A binder for this site on the TerB family tellurite resistance protein from Sodaliphilus pleomorphus had to satisfy two kinds of chemistry at once. Helices presented phenylalanine, leucine and valine side chains interspersed with polar groups, while an adjoining loop offered aspartates and backbone hydrogen-bonding sites. All structures and binding outcomes described here came from computation, and none was measured.

Target sequence: MIDSNLFNSHEKAVVVSLLIEMANVDDNVAFEELVTTNNIFARLGIDRDTFETGRALDTKYAIEAVKAMTDEQKIVLGKLLVEVIDADDKVTHAELALLNHICRQSGIDVILNKKEEKSPTEKSEKTRK

Starting 63-residue minibinder: QEEEELSEEEKDRVAKLFYQMYVKKYGPKAKSKFSPKARRMMRESLKENGPKIQIYFDLMLSN

Predicted structure:
Amino acid sequence: MIDSNLFNSHEKAVVVSLLIEMANVDDNVAFEELVTTNNIFARLGIDRDTFETGRALDTKYAIEAVKAMTDEQKIVLGKLLVEVIDADDKVTHAELALLNHICRQSGIDVILNKKEEKSPTEKSEKTRK
Amino acid sequence: QEEEELSEEEKDRVAKLFYQMYVKKYGPKAKSKFSPKARRMMRESLKENGPKIQIYFDLMLSN
Repeated sequence: MIDSNLFNSHEKAVVVSLLIEMANVDDNVAFEELVTTNNIFARLGIDRDTFETGRALDTKYAIEAVKAMTDEQKIVLGKLLVEVIDADDKVTHAELALLNHICRQSGIDVILNKKEEKSPTEKSEKTRK
Repeated sequence: QEEEELSEEEKDRVAKLFYQMYVKKYGPKAKSKFSPKARRMMRESLKENGPKIQIYFDLMLSN
């Protein structure tokens, strides 16, 4: 469940930008991805102004904005992106490449990898620098 | 007070309508079928969001 207060208005526009970019990454706009994307917009409370702002954002700027998000926000965004591309059970090479690009450039990959550090360090070297 | 719930027939009709709008809007890029999964997803969206989902289809499809 997505909490509509998890993202502020600017961050919602960033989410809009990235989800639209994902849905349009190849020459097929999948109906299932549109339904999933619209469900996400409804739960986030995206209004017209936020949608138009996000639609006009430069993708590089949107990725930079994700870097400043909290770990919780990054995890949720990563899951949203995956839900969109997996919506029709067909993940294209273009979708996967864009997903990987966004995650690597924004730091989402780093957050997901923290599970491994946490696991082994229950005997934890909390201060291994 | 009556509960606002779309009947199963109404959900099916609305789901098909949105699929037709998608096909009309995207033309050559509208390569998805109205599959059993797509129909189920749209029906679930209508249950969760009711008429609000139409606003987002309009925003996505306007040009």

In the starting model, the binder's first helix and the loop after it lay against target residues Asp27 to Leu34. Its second helix covered target Phe31, Glu32 and Val35 and formed a salt bridge from Lys37 to target Asp89, while its third reached from target Phe31 to Arg55. Each mutant was built from, and compared with, the best design so far, termed the reference. Residues belong to the binder unless identified as the target's.

The interaction between the target and the Asn49His mutant was predicted to be essentially unaffected. In the loop before the third helix, Asn49 had hydrogen-bonded to target Asn39 and rested on target Ala42. Histidine kept only the Ala42 contact, while Met42 and Ile53 picked up contacts with target Phe31 and Asn39, respectively. The lost bond appeared to be either dispensable or compensated, and the reference was retained.

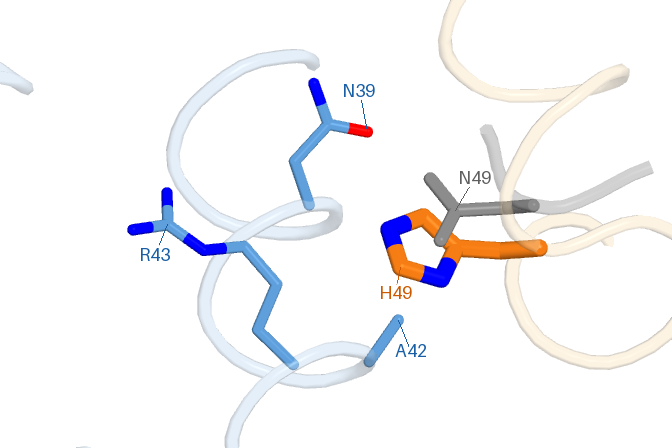
Asn49His beside target Asn39, Ala42 and Arg43, with the old side chain gray, the new one orange and target residues blue, as in all close-ups. Dashes in these pictures mark polar contacts in a single prediction; a bond that most other predictions lack is treated as absent in the text.

The computed affinity conferred by Glu3Leu + Lys29Arg + Ile55Met far exceeded that of the reference. Arg29 preserved the lysine's loop contacts with target Asp27 and Val29 and added hydrogen bonds to the backbone of target Asn24 and Asp26, an arrangement suited to a guanidinium group with several donors. On the third helix, Met55 reached target Asp47 and Arg48, where isoleucine had made no lasting contact. Position 3 stayed off the interface. Met42 also met target Phe31, and Lys52 met target Ala42. Arg29 and Met55 were plausible contributors, although neither was tested alone. All three mutations were carried forward.

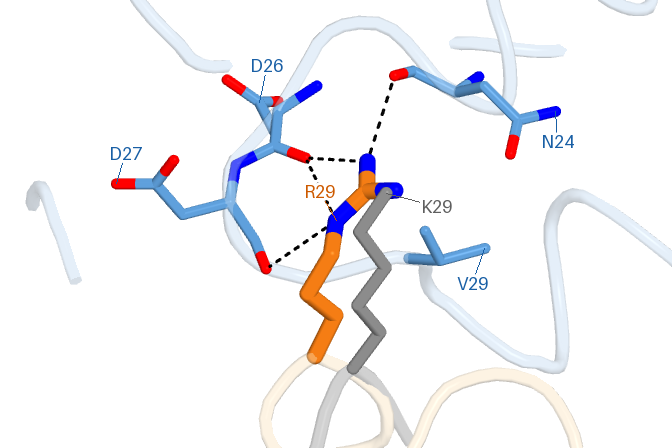
Lys29Arg with target Asn24, Asp26, Asp27 and Val29.

Introduced into the binder, Tyr19Asp + Ser45Gln + Leu59Ser severely compromised the predicted affinity, and no reliable bound arrangement emerged. In the reference, Tyr19 lay against target Phe31, Ser45 hydrogen-bonded to target Asn39, and Leu59 packed against target Arg48 and Phe51. Exchanging an aromatic ring and a leucine for small polar groups could have removed nonpolar cover from both phenylalanines, but the individual effects could not be separated.

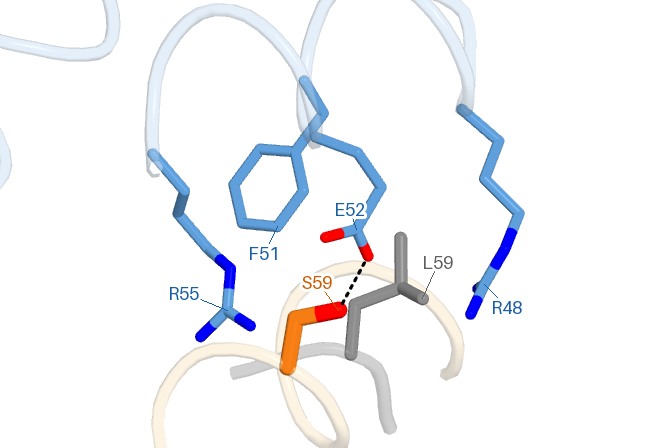
Leu59Ser with target Arg48, Phe51, Glu52 and Arg55.

For Met41Asn + Ile53Leu + Leu59Lys, the computed change in binding was a large decrease, again without a dependable model of the complex. Met41 had lain across target Glu32 and Val35, and Ile53 against target Asn38 and Asn39. Asparagine offered less reach and less nonpolar surface than methionine, and Lys59 would have brought a positive charge near target Arg48 and Arg55. Either might have contributed, as might the altered branching at position 53.

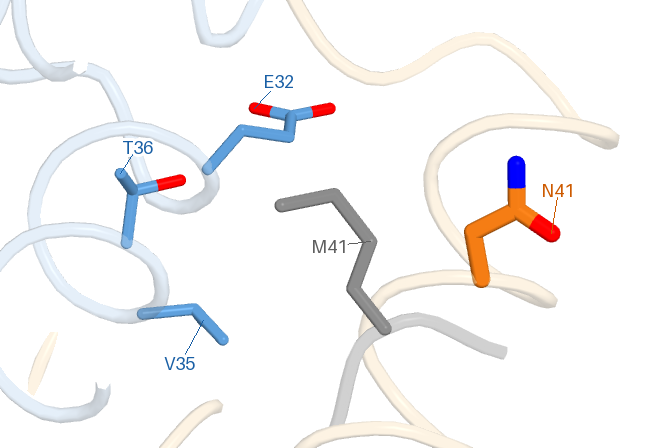
Met41Asn laid onto the reference pose, with target Glu32, Val35 and Thr36.

The predicted effect of Ser32Tyr on binding was negative. Ser32, in the loop after the first helix, had nestled against target Phe31 and hydrogen-bonded to its backbone. Tyrosine did neither and merely grazed target Lys90. Neighboring Arg29 and Lys31 lost contacts with target Val29 and Asn28, and Ala38 left target Phe31, despite gains by Tyr22 and Ser35. The ring was probably too bulky for a place where a small hydroxyl side chain fitted closely.

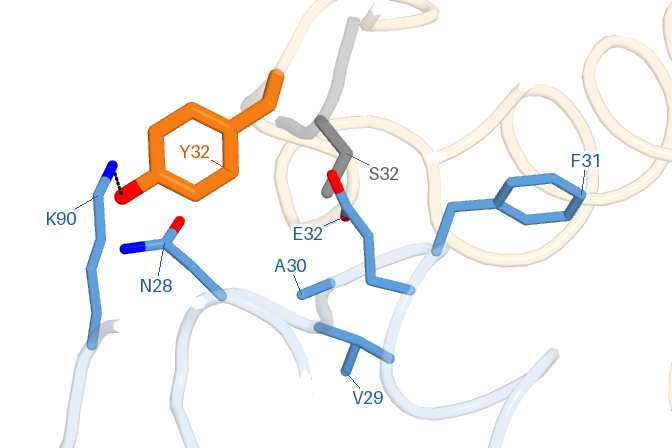
Ser32Tyr with target Asn28, Val29, Ala30, Phe31, Glu32 and Lys90.

Against the target, the Phe18Tyr form was predicted to perform better than the reference. This first-helix position only brushed target Phe31, with or without the added hydroxyl, so the contacts did not explain the improvement. Tyr18 was carried forward in the new reference.

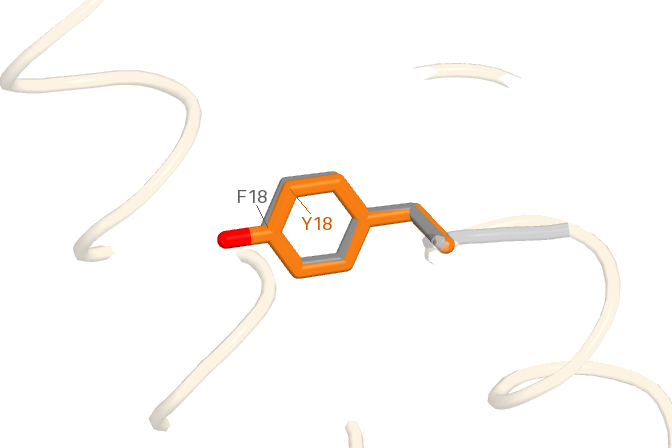
Phe18Tyr, with no target residue near enough to be drawn.

The modelled interaction between the target and the Tyr18His + Arg29Phe + Leu61Phe mutant suffered. Phenylalanine could not reproduce the side-chain hydrogen bonds of Arg29 to the target's Asn24 and Asp26 backbone, and it only skimmed target Asp27 and Asn28. His18 remained peripheral, and Phe61 lost the leucine's faint contact with target Leu34. Lys31, Met42 and Ile53 also gave up contacts, while Tyr56 and Met60 gained some. A poorer match to the acidic loop was a likely cause, though not an isolated one.

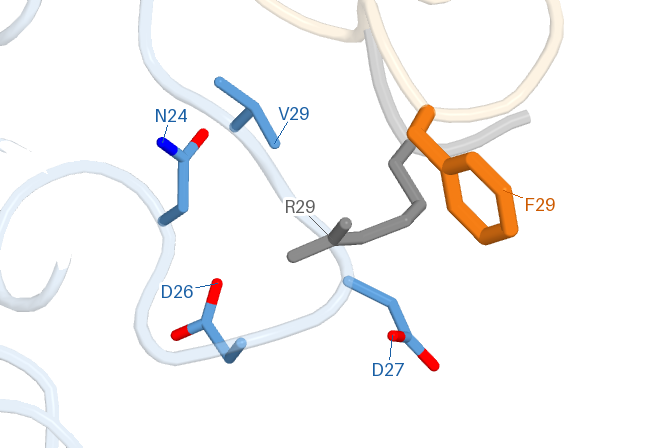
Arg29Phe with target Asn24, Asp26, Asp27 and Val29.

The affinity computed for Tyr22Trp trailed that of the reference. From the first helix, Tyr22 had hydrogen-bonded to the backbone of target Val29 while packing against target Val29, Phe31 and Leu34. Tryptophan lost the bond and traded Leu34 for target Ala30. Lys31 also lost its bond to target Asn28, and Ser32 its packing on target Phe31. The position seemed to depend on the shape and hydroxyl placement of tyrosine, which a larger ring could not supply.

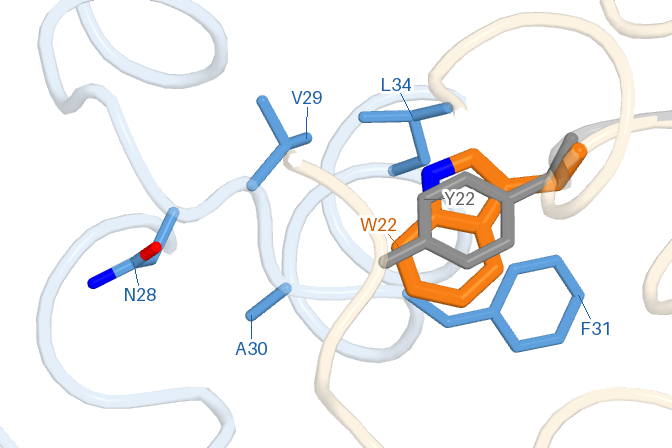
Tyr22Trp with target Asn28, Val29, Ala30, Phe31 and Leu34.

When Lys52Gln was introduced, the predicted affinity was conserved. Both side chains rested on target Ala42 from the third helix, suggesting that this contact did not need a positive charge. The reference was unchanged.

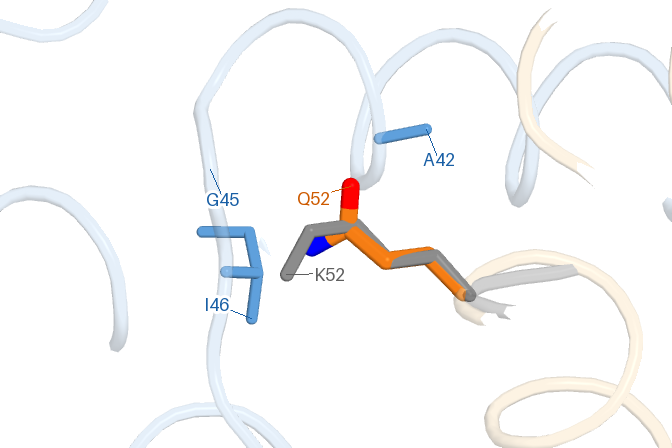
Lys52Gln with target Ala42, Gly45 and Ile46.

For Ser35Thr + Asn49His + Lys52Gln, there was no appreciable change in computed binding. Threonine in the loop at position 35 touched target Glu32 as lightly as serine had, and His49 and Gln52 both maintained contact with target Ala42. These polar exchanges apparently left the interface much as it was, and they were not adopted.

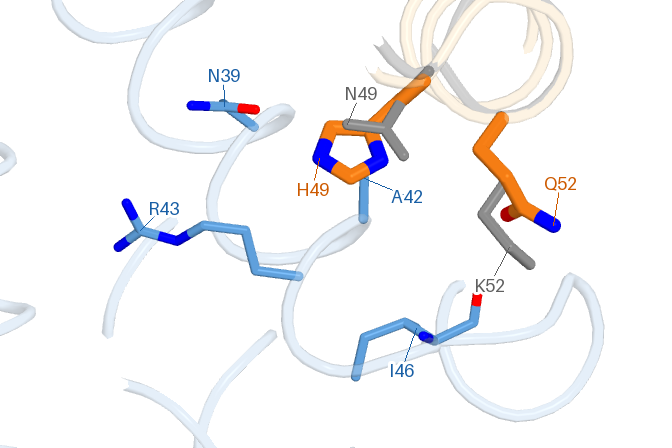
Lys52Gln and Asn49His with target Asn39, Ala42, Arg43 and Ile46.

The expected effect of Ser45Ala on binding was neutral. Removing this second-helix hydroxyl abolished a hydrogen bond to target Asn39 and left only glancing contact with target Val35 and Asn39. The bond may have offered little over hydrogen bonding to water, or alanine's helix preference may have offset its loss. The reference kept Ser45.

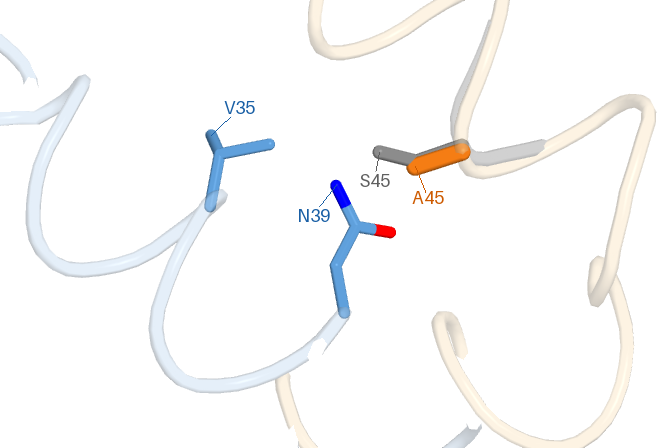
Ser45Ala with target Val35 and Asn39.

The Met41Gly form performed worse against the target than the reference in the predictions. The methionine's packing against target Glu32 and Val35 dwindled to a marginal contact with Val35, and Tyr26 lost touch with target Leu34. Glycine could also have weakened the second helix. Together with the earlier mutant containing Asn41, this suggested a preference for a long nonpolar side chain.

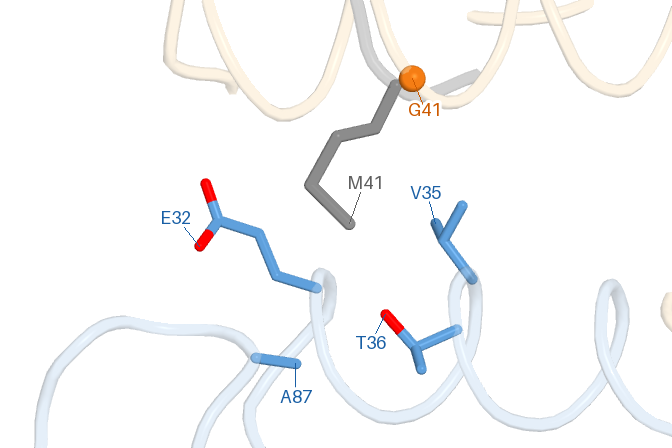
Met41Gly with target Glu32, Val35, Thr36 and Ala87.

The target's predicted interaction with Pro28Ser + Asn49His + Lys52Gln was largely unaltered. Neither proline nor serine at loop position 28 engaged the target consistently, and positions 49 and 52 again stayed on target Ala42. The rigidity of proline did not appear essential, and the reference stood.

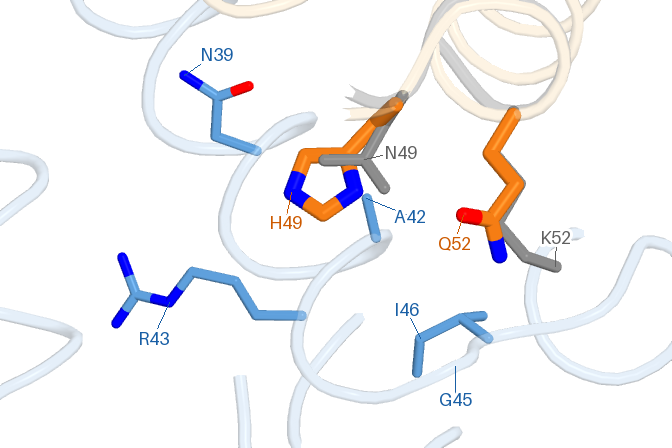
Lys52Gln and Asn49His with target Asn39, Ala42, Arg43, Gly45 and Ile46.

The affinity predicted for Phe57Ile fell far below that of the reference. From the third helix, Phe57 had spanned target Phe31, Leu34, Val35 and Asn38. Isoleucine scarcely reached Asn38, and Met60 lost its contact with target Leu34. Hydrophobicity alone seemed insufficient, since the shorter, branched side chain could not cover the same surface as the flat ring.

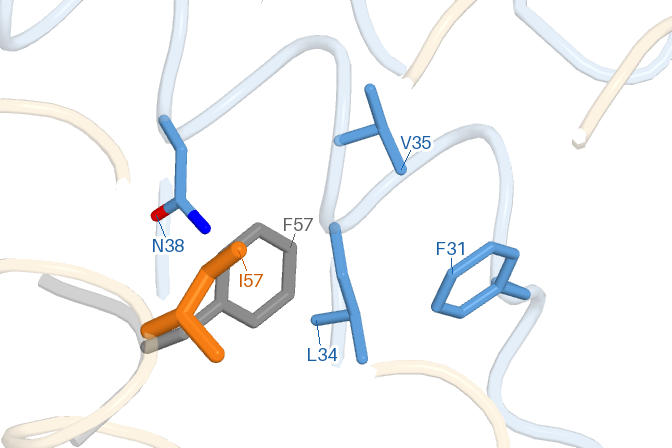
Phe57Ile with target Phe31, Leu34, Val35 and Asn38.

Phe57Gly gave a binder whose computed affinity was compromised. Glycine likewise left only a trace of contact with target Asn38, and Met60 again parted from target Leu34. Here, however, Tyr18 packed against target Phe31 and hydrogen-bonded to target Asn38. Partial use of the vacated space by Tyr18 might explain why removing the side chain cost less than substituting isoleucine.

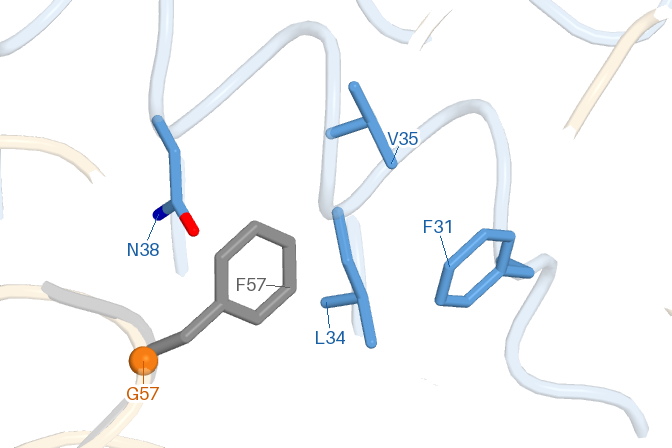
Phe57Gly with target Phe31, Leu34, Val35 and Asn38.

For Tyr26Val + Tyr56Phe + Phe57Leu, predicted binding decreased sharply. Val26, on the first helix, lost the tyrosine's hydrogen bond to target Asn24 and its packing on target Leu34, and hardly met target Val29. Phe56 preserved the packing against target Asn38, Phe41, Ala42, Ile46 and Phe51, but could not hydrogen-bond to the Phe41 and Ile46 backbone. Leu57 retained only target Asn38. Arg29 also lost its hydrogen bonds to the target, despite new contacts from Tyr22, Ser32 and Lys52. The other position 57 mutants made the loss of that ring a likely contributor, but its share was unresolved.

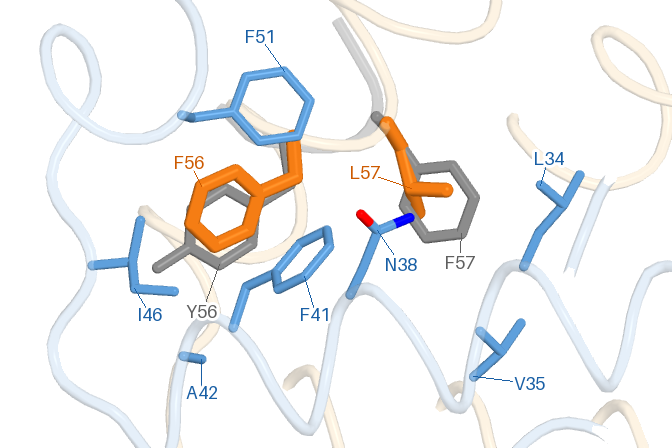
Tyr56Phe and Phe57Leu with target Leu34, Val35, Asn38, Phe41, Ala42, Ile46 and Phe51.

The modelled effect of Lys31Arg + Lys52Glu + Tyr56Phe was about neutral. Arg31 kept the packing and backbone hydrogen bond at target Asn28, and Glu52 stayed on target Ala42 despite the charge reversal. Phe56 again preserved the ring's packing without the hydroxyl's bonds. Barring compensation by the other mutations, those bonds contributed little, making Tyr56Phe an unlikely main cause of the preceding decline. The reference was retained.

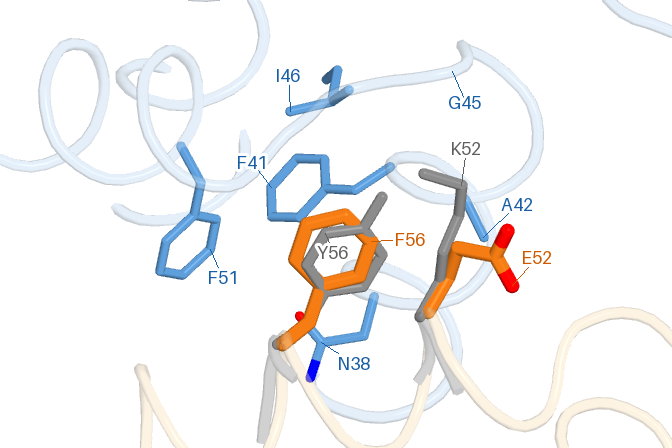
Tyr56Phe and Lys52Glu with target Asn38, Phe41, Ala42, Gly45, Ile46 and Phe51.

The best design overall carried Glu3Leu + Phe18Tyr + Lys29Arg + Ile55Met. It was predicted to bind far better than the starting design, with a confidently modelled interface.

Final sequence: QELEELSEEEKDRVAKLYYQMYVKKYGPRAKSKFSPKARRMMRESLKENGPKIQMYFDLMLSN

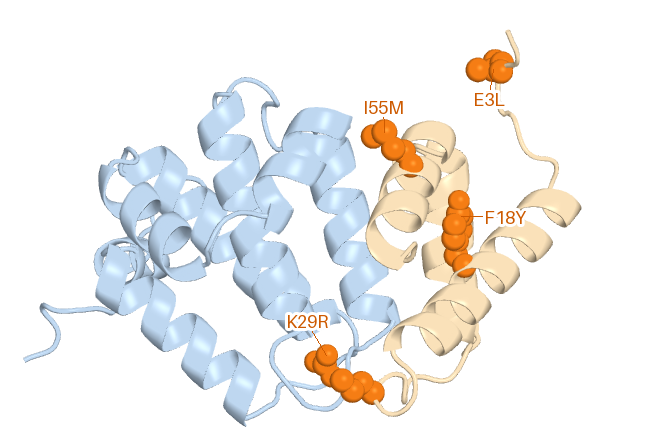
The final complex, with the target pale blue, the binder pale orange and side chains differing from the start shown as orange spheres.

Overall, the predictions favored close nonpolar coverage of target Phe31, Leu34 and Val35, with phenylalanine at binder position 57, tyrosine at 22 and methionine at 41. Along the target's acidic loop, they favored the small Ser32 and, on evidence from combined mutations, the hydrogen-bond donors Arg29 and Tyr26. Tyr19 against target Phe31, Met55 beside target Arg48 and Leu59 against target Phe51 also belonged to the preferred interface, although none was isolated. Position 56 accepted either aromatic ring tested, and tyrosine was preferred to phenylalanine at 18 for no evident structural reason. Positions 28, 31, 35, 45, 49 and 52 tolerated modest exchanges. The changes to avoid, according to the predictions, were aliphatic residues or glycine at 57, loss of the side chain at 41, bulkier rings at 22 and 32 and, less certainly, an aromatic residue at 29 or polar replacements for Leu59.